Substitutions in a Minibinder Against a Nuclear Transport Factor 2 Family Protein

The target is a nuclear transport factor 2 family protein from an unclassified Novosphingobium.

Target sequence: MSEELLQQMLDYKEIIELKARFGRLADAKDWEGFKNVFTPDATFDLGNGQLMHGGETYAYAVRDMLKGATSLHRFLMPEITFEGPTEARGIWMINDYNEWQPDPKTGERCGYKGYGREYETYRKINGAWKITSWRLRYDRLDPLPREPLPKSIAGGPDTLRDDAYLSAVVNPRGS

Starting binder sequence: MKVSELRELMRERGISDEDFDPAFNKFGRHVFGLGDDDTEVDFTDDQINAAEQQIRIFAEILKNR

All structures and effects here come from computational prediction, and none is measured.

The first mutant has glutamate in place of the binder's Asp46, threonine in place of Ile57 and valine in place of Ile61. Asp46 rests on the target's Met52 and Thr57, while the isoleucines share its Tyr112 and Leu141. Computed binding goes down, and the starting design remains the incumbent, the best so far. No reliable pose emerges, but smaller side chains may cover this hydrophobic patch less well.

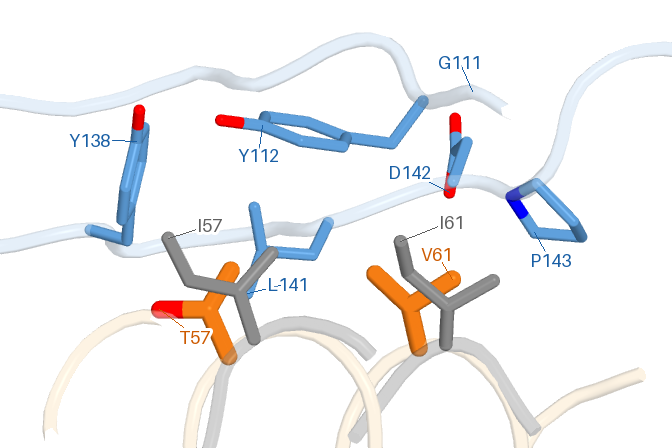
Val61 and Thr57 are overlaid on the starting pose near the target's Tyr112, Tyr138 and Leu141, with old side chains gray, new ones orange and target residues blue. Throughout, dashed lines are the polar contacts of just the one model drawn; a bond that most other predictions lack is treated as absent in the text.

Next, the binder takes tyrosine in place of Arg13, methionine in place of Gln53 and tryptophan in place of Gln54. Arg13 hydrogen-bonds to the target's Gln50, Gln53 to its Leu46 backbone, and Gln54 lies against its Met65. Computed binding goes up, and all three substitutions enter the incumbent. Tyr13 only grazes Gln50, while Met53 packs against Leu46 and Trp54 against Met65. Burying more nonpolar surface plausibly outweighs the lost hydrogen bonds, though no one substitution can be credited.

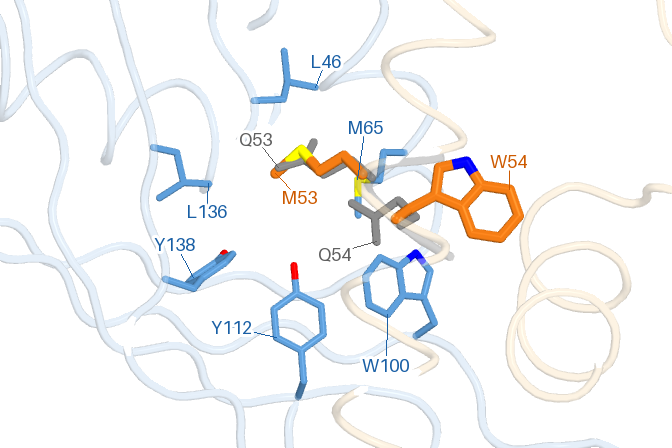
Met53 and Trp54 are shown with the target's Leu46, Met65, Trp100 and Tyr112.

The third mutant carries tyrosine in place of Lys26 and tryptophan in place of both Met53 and Ile61. Lys26 forms a salt bridge with the target's Glu108, Met53 touches its Leu46, and Ile61 meets its Tyr112, Leu141 and Pro143. Computed binding goes down, so the incumbent stays. With the pose uncertain, crowding by the rings and loss of the charge pair are both possible causes.

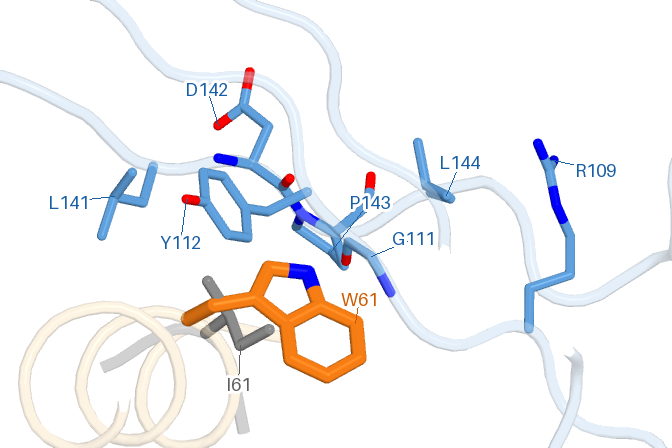
Trp61 is shown near the target's Tyr112, Leu141 and Pro143.

Now the binder has alanine in place of Ile57 and glutamate in place of Arg65. Ile57 sits against the target's Tyr112, Tyr138 and Leu141, and Arg65 pairs with its Glu108 and touches Pro143. Computed binding goes down sharply, leaving no trustworthy pose. Alanine probably leaves a hydrophobic gap, and glutamate could turn attraction to Glu108 into repulsion.

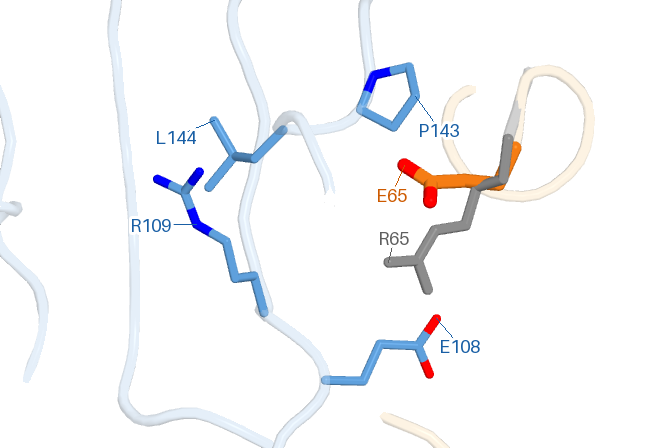
Glu65 is overlaid on the incumbent's pose near the target's Glu108 and Pro143.

Leucine in place of Asp46 comes with isoleucine in place of Met53. The old binder residues contact the target's Met52 and Thr57, and its Leu46, respectively. Computed binding goes down. The complex cannot be placed with confidence, though branched isoleucine may fit less easily than flexible methionine. Greater hydrophobicity evidently does not guarantee a predicted gain.

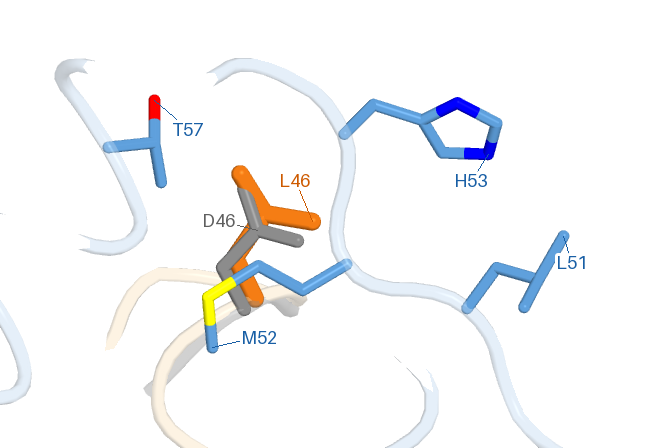
Leu46 of the binder is overlaid on the incumbent's pose beside the target's Met52 and Thr57.

The next mutant has only leucine in place of the binder's Arg56, which makes no consistent contact with the target. Computed binding goes down, and the pose becomes uncertain. The contacts do not explain this result.

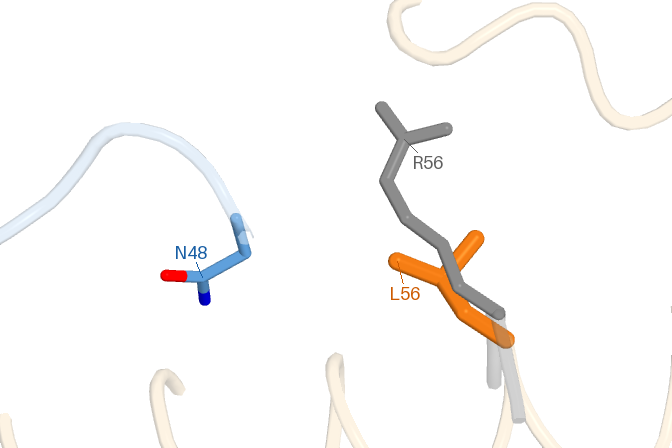
Leu56 is shown with the target's Asn48.

Another single substitution puts tyrosine in place of the binder's Glu52, which touches and hydrogen-bonds to the target's Asn48. Computed binding goes up by a wide margin, and this mutant becomes the incumbent. Tyr52 lies against the target's Gly47 and Asn48 and hydrogen-bonds to the Gly47 backbone. Glycine leaves its backbone exposed, which likely suits a flat ring with a polar tip. Elsewhere, the binder's Phe27 and Phe43 gain contact with the target's Met65 while a few other contacts lapse, so some benefit may be indirect.

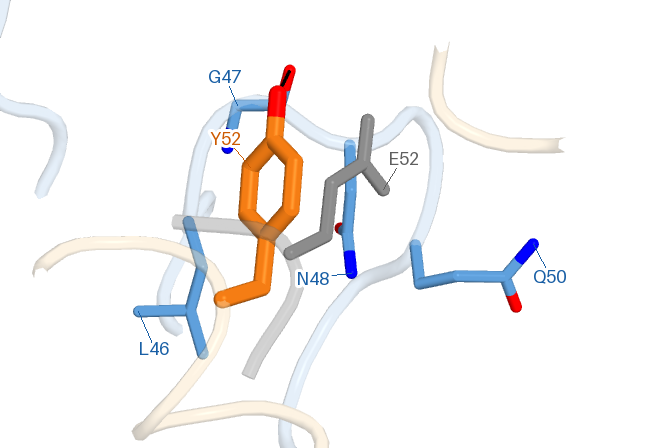
Tyr52 is shown beside the target's Leu46, Gly47, Asn48 and Gln50.

The eighth mutant has leucine in place of His30 and glutamate in place of both Phe58 and Arg65. His30 hydrogen-bonds to the backbone of the target's Gln101 and Pro102, Phe58 rests on its Trp100, Cys110 and Gly111, and Arg65 now only brushes its Pro143 and Leu144. Computed binding goes down steeply, with no dependable pose. Leucine cannot make histidine's side-chain hydrogen bonds, and glutamate brings charge to a nonpolar site, so either could contribute.

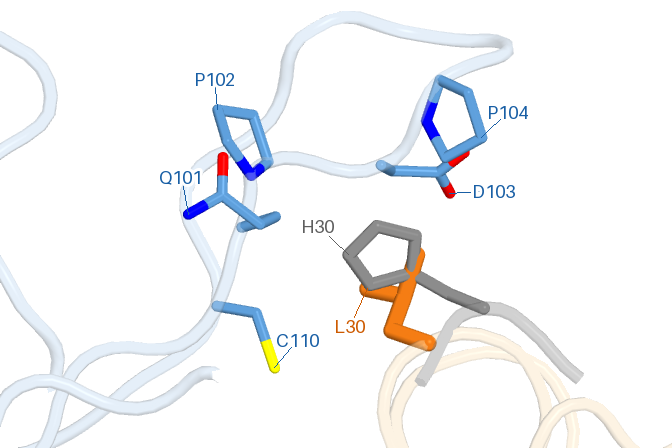
Leu30 is shown by the target's Gln101, Pro102, Asp103 and Cys110.

Glutamate in place of Phe58 is then tested alone, removing the binder's ring from the target's Trp100, Cys110 and Gly111. Again computed binding goes far down and the pose is unresolved. This substitution is enough for a large predicted loss, probably because a carboxylate gives up aromatic packing and is costly to remove from water.

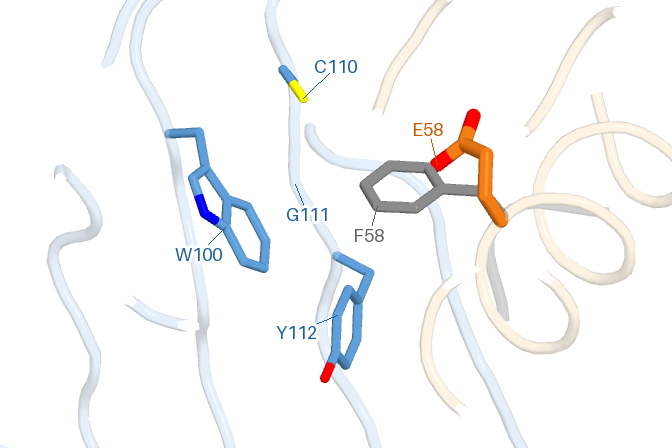
Glu58 is shown with the target's Trp100, Cys110, Gly111 and Tyr112.

The binder next takes tyrosine in place of both Phe27 and Phe32, and isoleucine in place of Gln47. All three old residues touch the target's Met65; Phe27 also reaches its Trp100, and Gln47 hydrogen-bonds to its Asp64. Computed binding goes down heavily. No credible pose is available, but the added hydroxyls may be hard to bury around methionine, and isoleucine cannot keep the bond to Asp64.

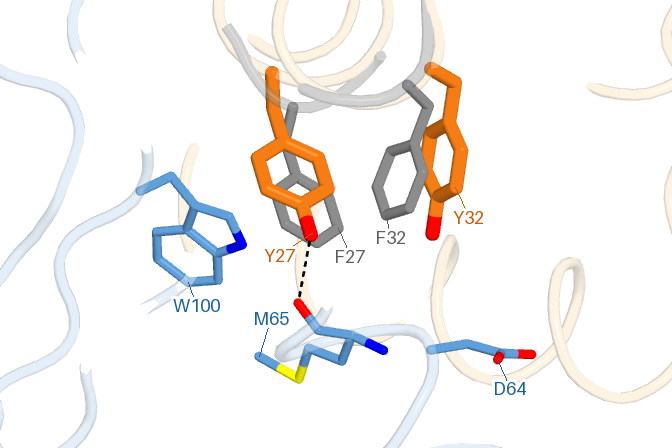
Tyr27 and Tyr32 are shown near the target's Asp64, Met65 and Trp100.

With histidine in place of Phe43, the change falls on a binder loop residue that leans on the target's Met65. Computed binding goes down a long way. His43 has no lasting target contact, and a new one between the binder's Tyr13 and the target's Gln50 does not compensate. The smaller, more polar ring seems a poor partner for methionine.

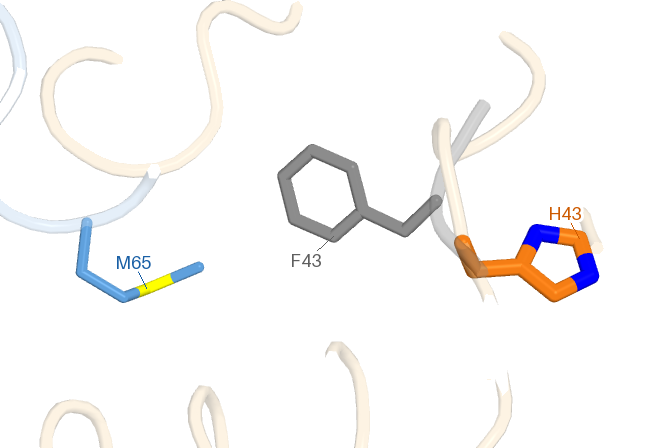
His43 is shown with the target's Met65.

The twelfth mutant has tyrosine in place of Lys26 and phenylalanine in place of Ile57. Lys26 pairs with the target's Glu108, hydrogen-bonds to its Arg109 backbone and touches Cys110; Ile57 meets its Tyr112, Tyr138 and Leu141. Computed binding goes down greatly. Tyr26 contacts the target's Asp103 and Cys110 without either polar link, while Phe57 keeps isoleucine's neighbors. The lost links are a likely cause, but a poorer fit at 57 cannot be excluded.

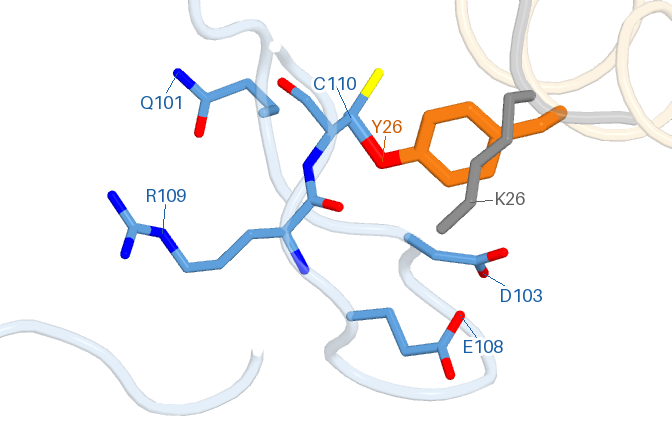
Tyr26 is shown among the target's Asp103, Glu108, Arg109 and Cys110.

Phenylalanine in place of Tyr13, valine in place of Phe27 and glutamate in place of Asn49 are tried together. Tyr13 touches the target's Asn48, Phe27 its Met65 and Trp100, and Asn49 hydrogen-bonds to Asn48 while contacting its Leu46 and Met52. Computed binding goes down sharply, and no firm pose results. Valine may be too short to replace the ring, and glutamate may sit poorly beside nonpolar neighbors.

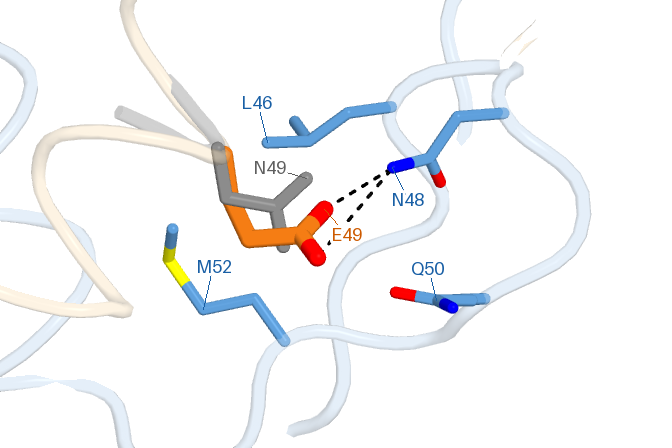
Glu49 is shown near the target's Leu46, Asn48, Gln50 and Met52.

The next mutant carries asparagine in place of Tyr13, threonine in place of Asp46 and leucine in place of Ala51. Tyr13 rests on the target's Asn48 and Asp46 on its Thr57, while Ala51 scarcely reaches its Met65. Computed binding goes far down. Asn13 hardly meets Asn48, Thr46 adds contact with the target's Ala61, and Leu51 packs against Met65. However, the binder's Phe27 loses Met65 and Tyr52 loses its bond to the target's Gly47, suggesting that the new packing comes at the expense of better interactions.

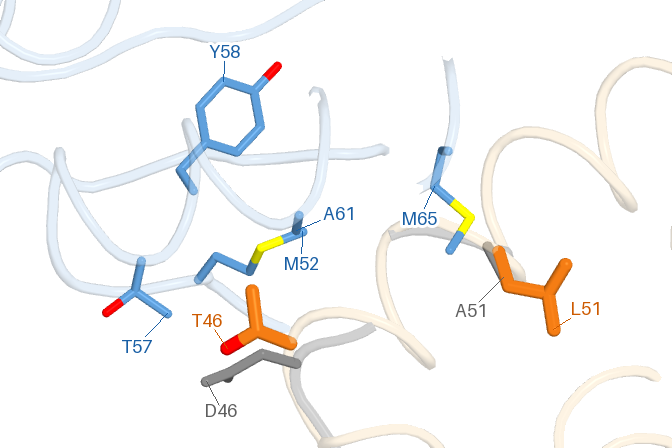
Thr46 and Leu51 are shown with the target's Thr57, Ala61 and Met65.

Here the binder has phenylalanine in place of each of Gln47, Ile57 and Arg65. Gln47 hydrogen-bonds to the target's Asp64, Ile57 occupies the patch at its Tyr112, and Arg65 skims its Pro143 and Leu144. Computed binding goes down steeply. The pose is unreliable, so a lost hydrogen bond and excess bulk remain conjectures.

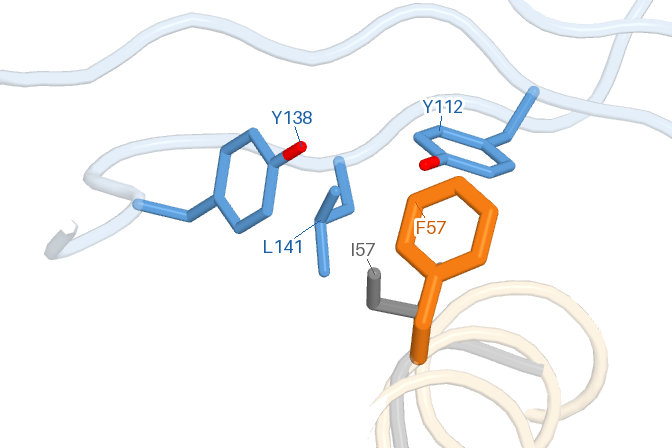
Phe57 is overlaid on the incumbent's pose by the target's Tyr112, Tyr138 and Leu141.

The sixteenth mutant has leucine in place of both His30 and Met53, and isoleucine in place of Gln47. His30 bonds to the target's Gln101 and Pro102 backbone, Gln47 bonds to its Asp64, and Met53 lightly touches its Leu46, Trp134 and Leu136. Computed binding goes down by a large amount. Leu30 touches the target's Asp103, Ile47 its Ala61 and Leu53 its Leu46. The hydrogen bonds are gone, and this packing apparently cannot replace them.

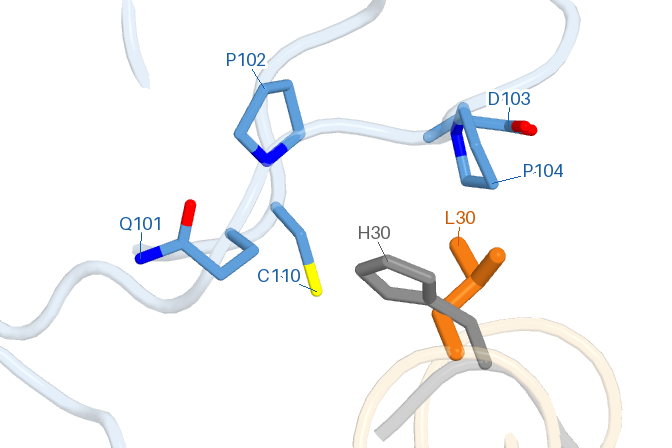
Leu30 is shown alongside the target's Gln101, Pro102, Asp103 and Pro104.

Leucine in place of Phe32 is combined with proline in place of Asn64. The binder's Phe32 lies on the target's Met65, whereas Asn64, in a loop, has no regular partner. Computed binding goes up, and both substitutions join the incumbent. Leu32 keeps the Met65 contact and Pro64 still has no steady one, while the binder's Ala51 now packs against Met65 and Phe58 regains the target's Tyr112. Leucine may let its neighbors settle closer, or proline may stiffen the tail; their effects are not separated.

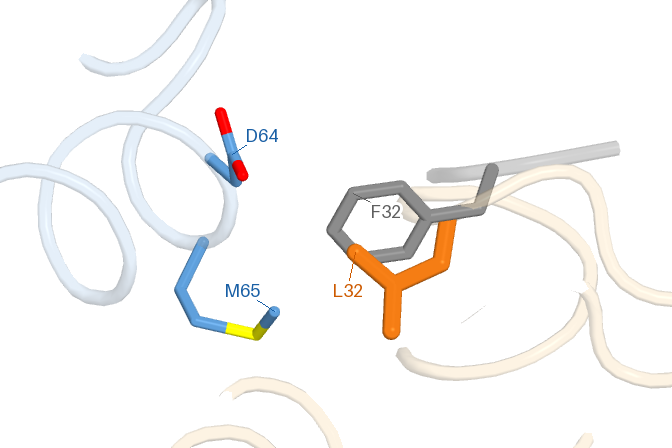
Leu32 is shown with the target's Asp64 and Met65.

The following mutant has arginine in place of Lys26 and phenylalanine in place of His30. Lys26 makes the salt bridge to the target's Glu108, and His30 bonds to its Gln101 and Pro102 backbone. Computed binding goes down sharply. Arg26 bonds to the Gln101 backbone instead of Glu108, and Phe30 finds no stable contact. The binder shifts, losing contacts with the target's Trp100, Met65 and Asp64, which suggests that the original pair helps position it.

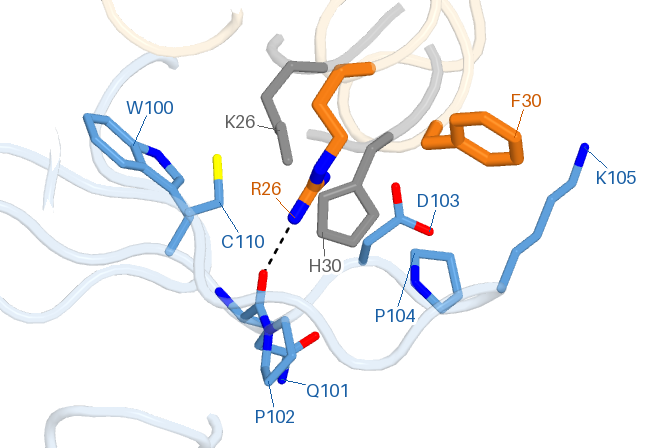
Arg26 and Phe30 are shown near the target's Gln101, Pro102, Asp103 and Cys110.

Phenylalanine in place of His30 is also tried alone, at the binder position that bonds to the target's Gln101 and Pro102 backbone and touches its Asp103 and Cys110. Computed binding goes far down, and the incumbent stays. Phe30 packs along the target loop from Gln101 to Pro104 but makes no hydrogen bonds. Together with the leucine mutants, this suggests that histidine's polar nitrogens matter more than bulk.

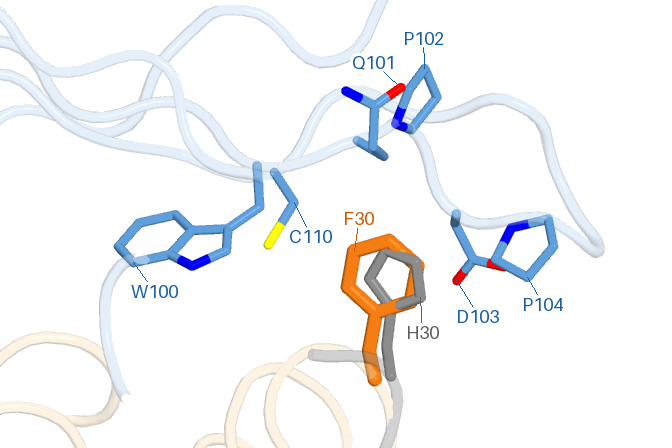
Phe30 is shown with the target's Trp100, Gln101, Pro102, Asp103 and Pro104.

The best design is therefore the seventeenth mutant, which carries Tyr13, Leu32, Tyr52, Met53, Trp54 and Pro64. Its interface is confidently predicted, and its computed binding is far above that of the start.

Final binder sequence: MKVSELRELMREYGISDEDFDPAFNKFGRHVLGLGDDDTEVDFTDDQINAAYMWIRIFAEILKPR

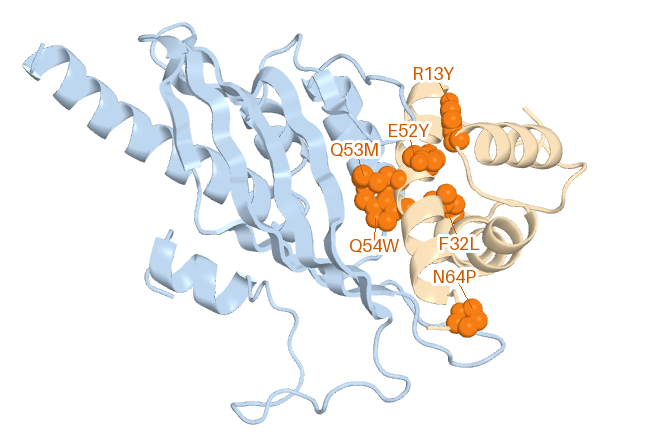
The final complex is shown with the target pale blue, the binder pale orange and the substituted side chains as orange spheres.

For this target, the predictions favor a hydrophobic center with well-placed polar groups around it. The binder's Trp54 touches the target's Val62, Met65, Leu66 and Trp100 and hydrogen-bonds to its Tyr112. Nonpolar side chains at binder positions 27, 32 and 43 surround the target's Met65, and phenylalanine at 58 covers its Trp100 and Cys110. Methionine at 53 meets the target's Trp134, and isoleucines at 57 and 61 suit its Tyr112 and Leu141, although the evidence for these comes from combined substitutions.

Among polar contacts, the predictions most clearly favor tyrosine at binder position 52, against the target's Gly47 and Asn48, and histidine at 30, bonded to its Gln101 and Pro102 backbone. Less directly, they support lysine at 26 for the target's Glu108 and glutamine at 47 for its Asp64. They disfavor glutamate at 58, histidine at 43, leucine in place of Arg56, and trading these hydrogen bonds and the salt bridge for hydrophobic bulk.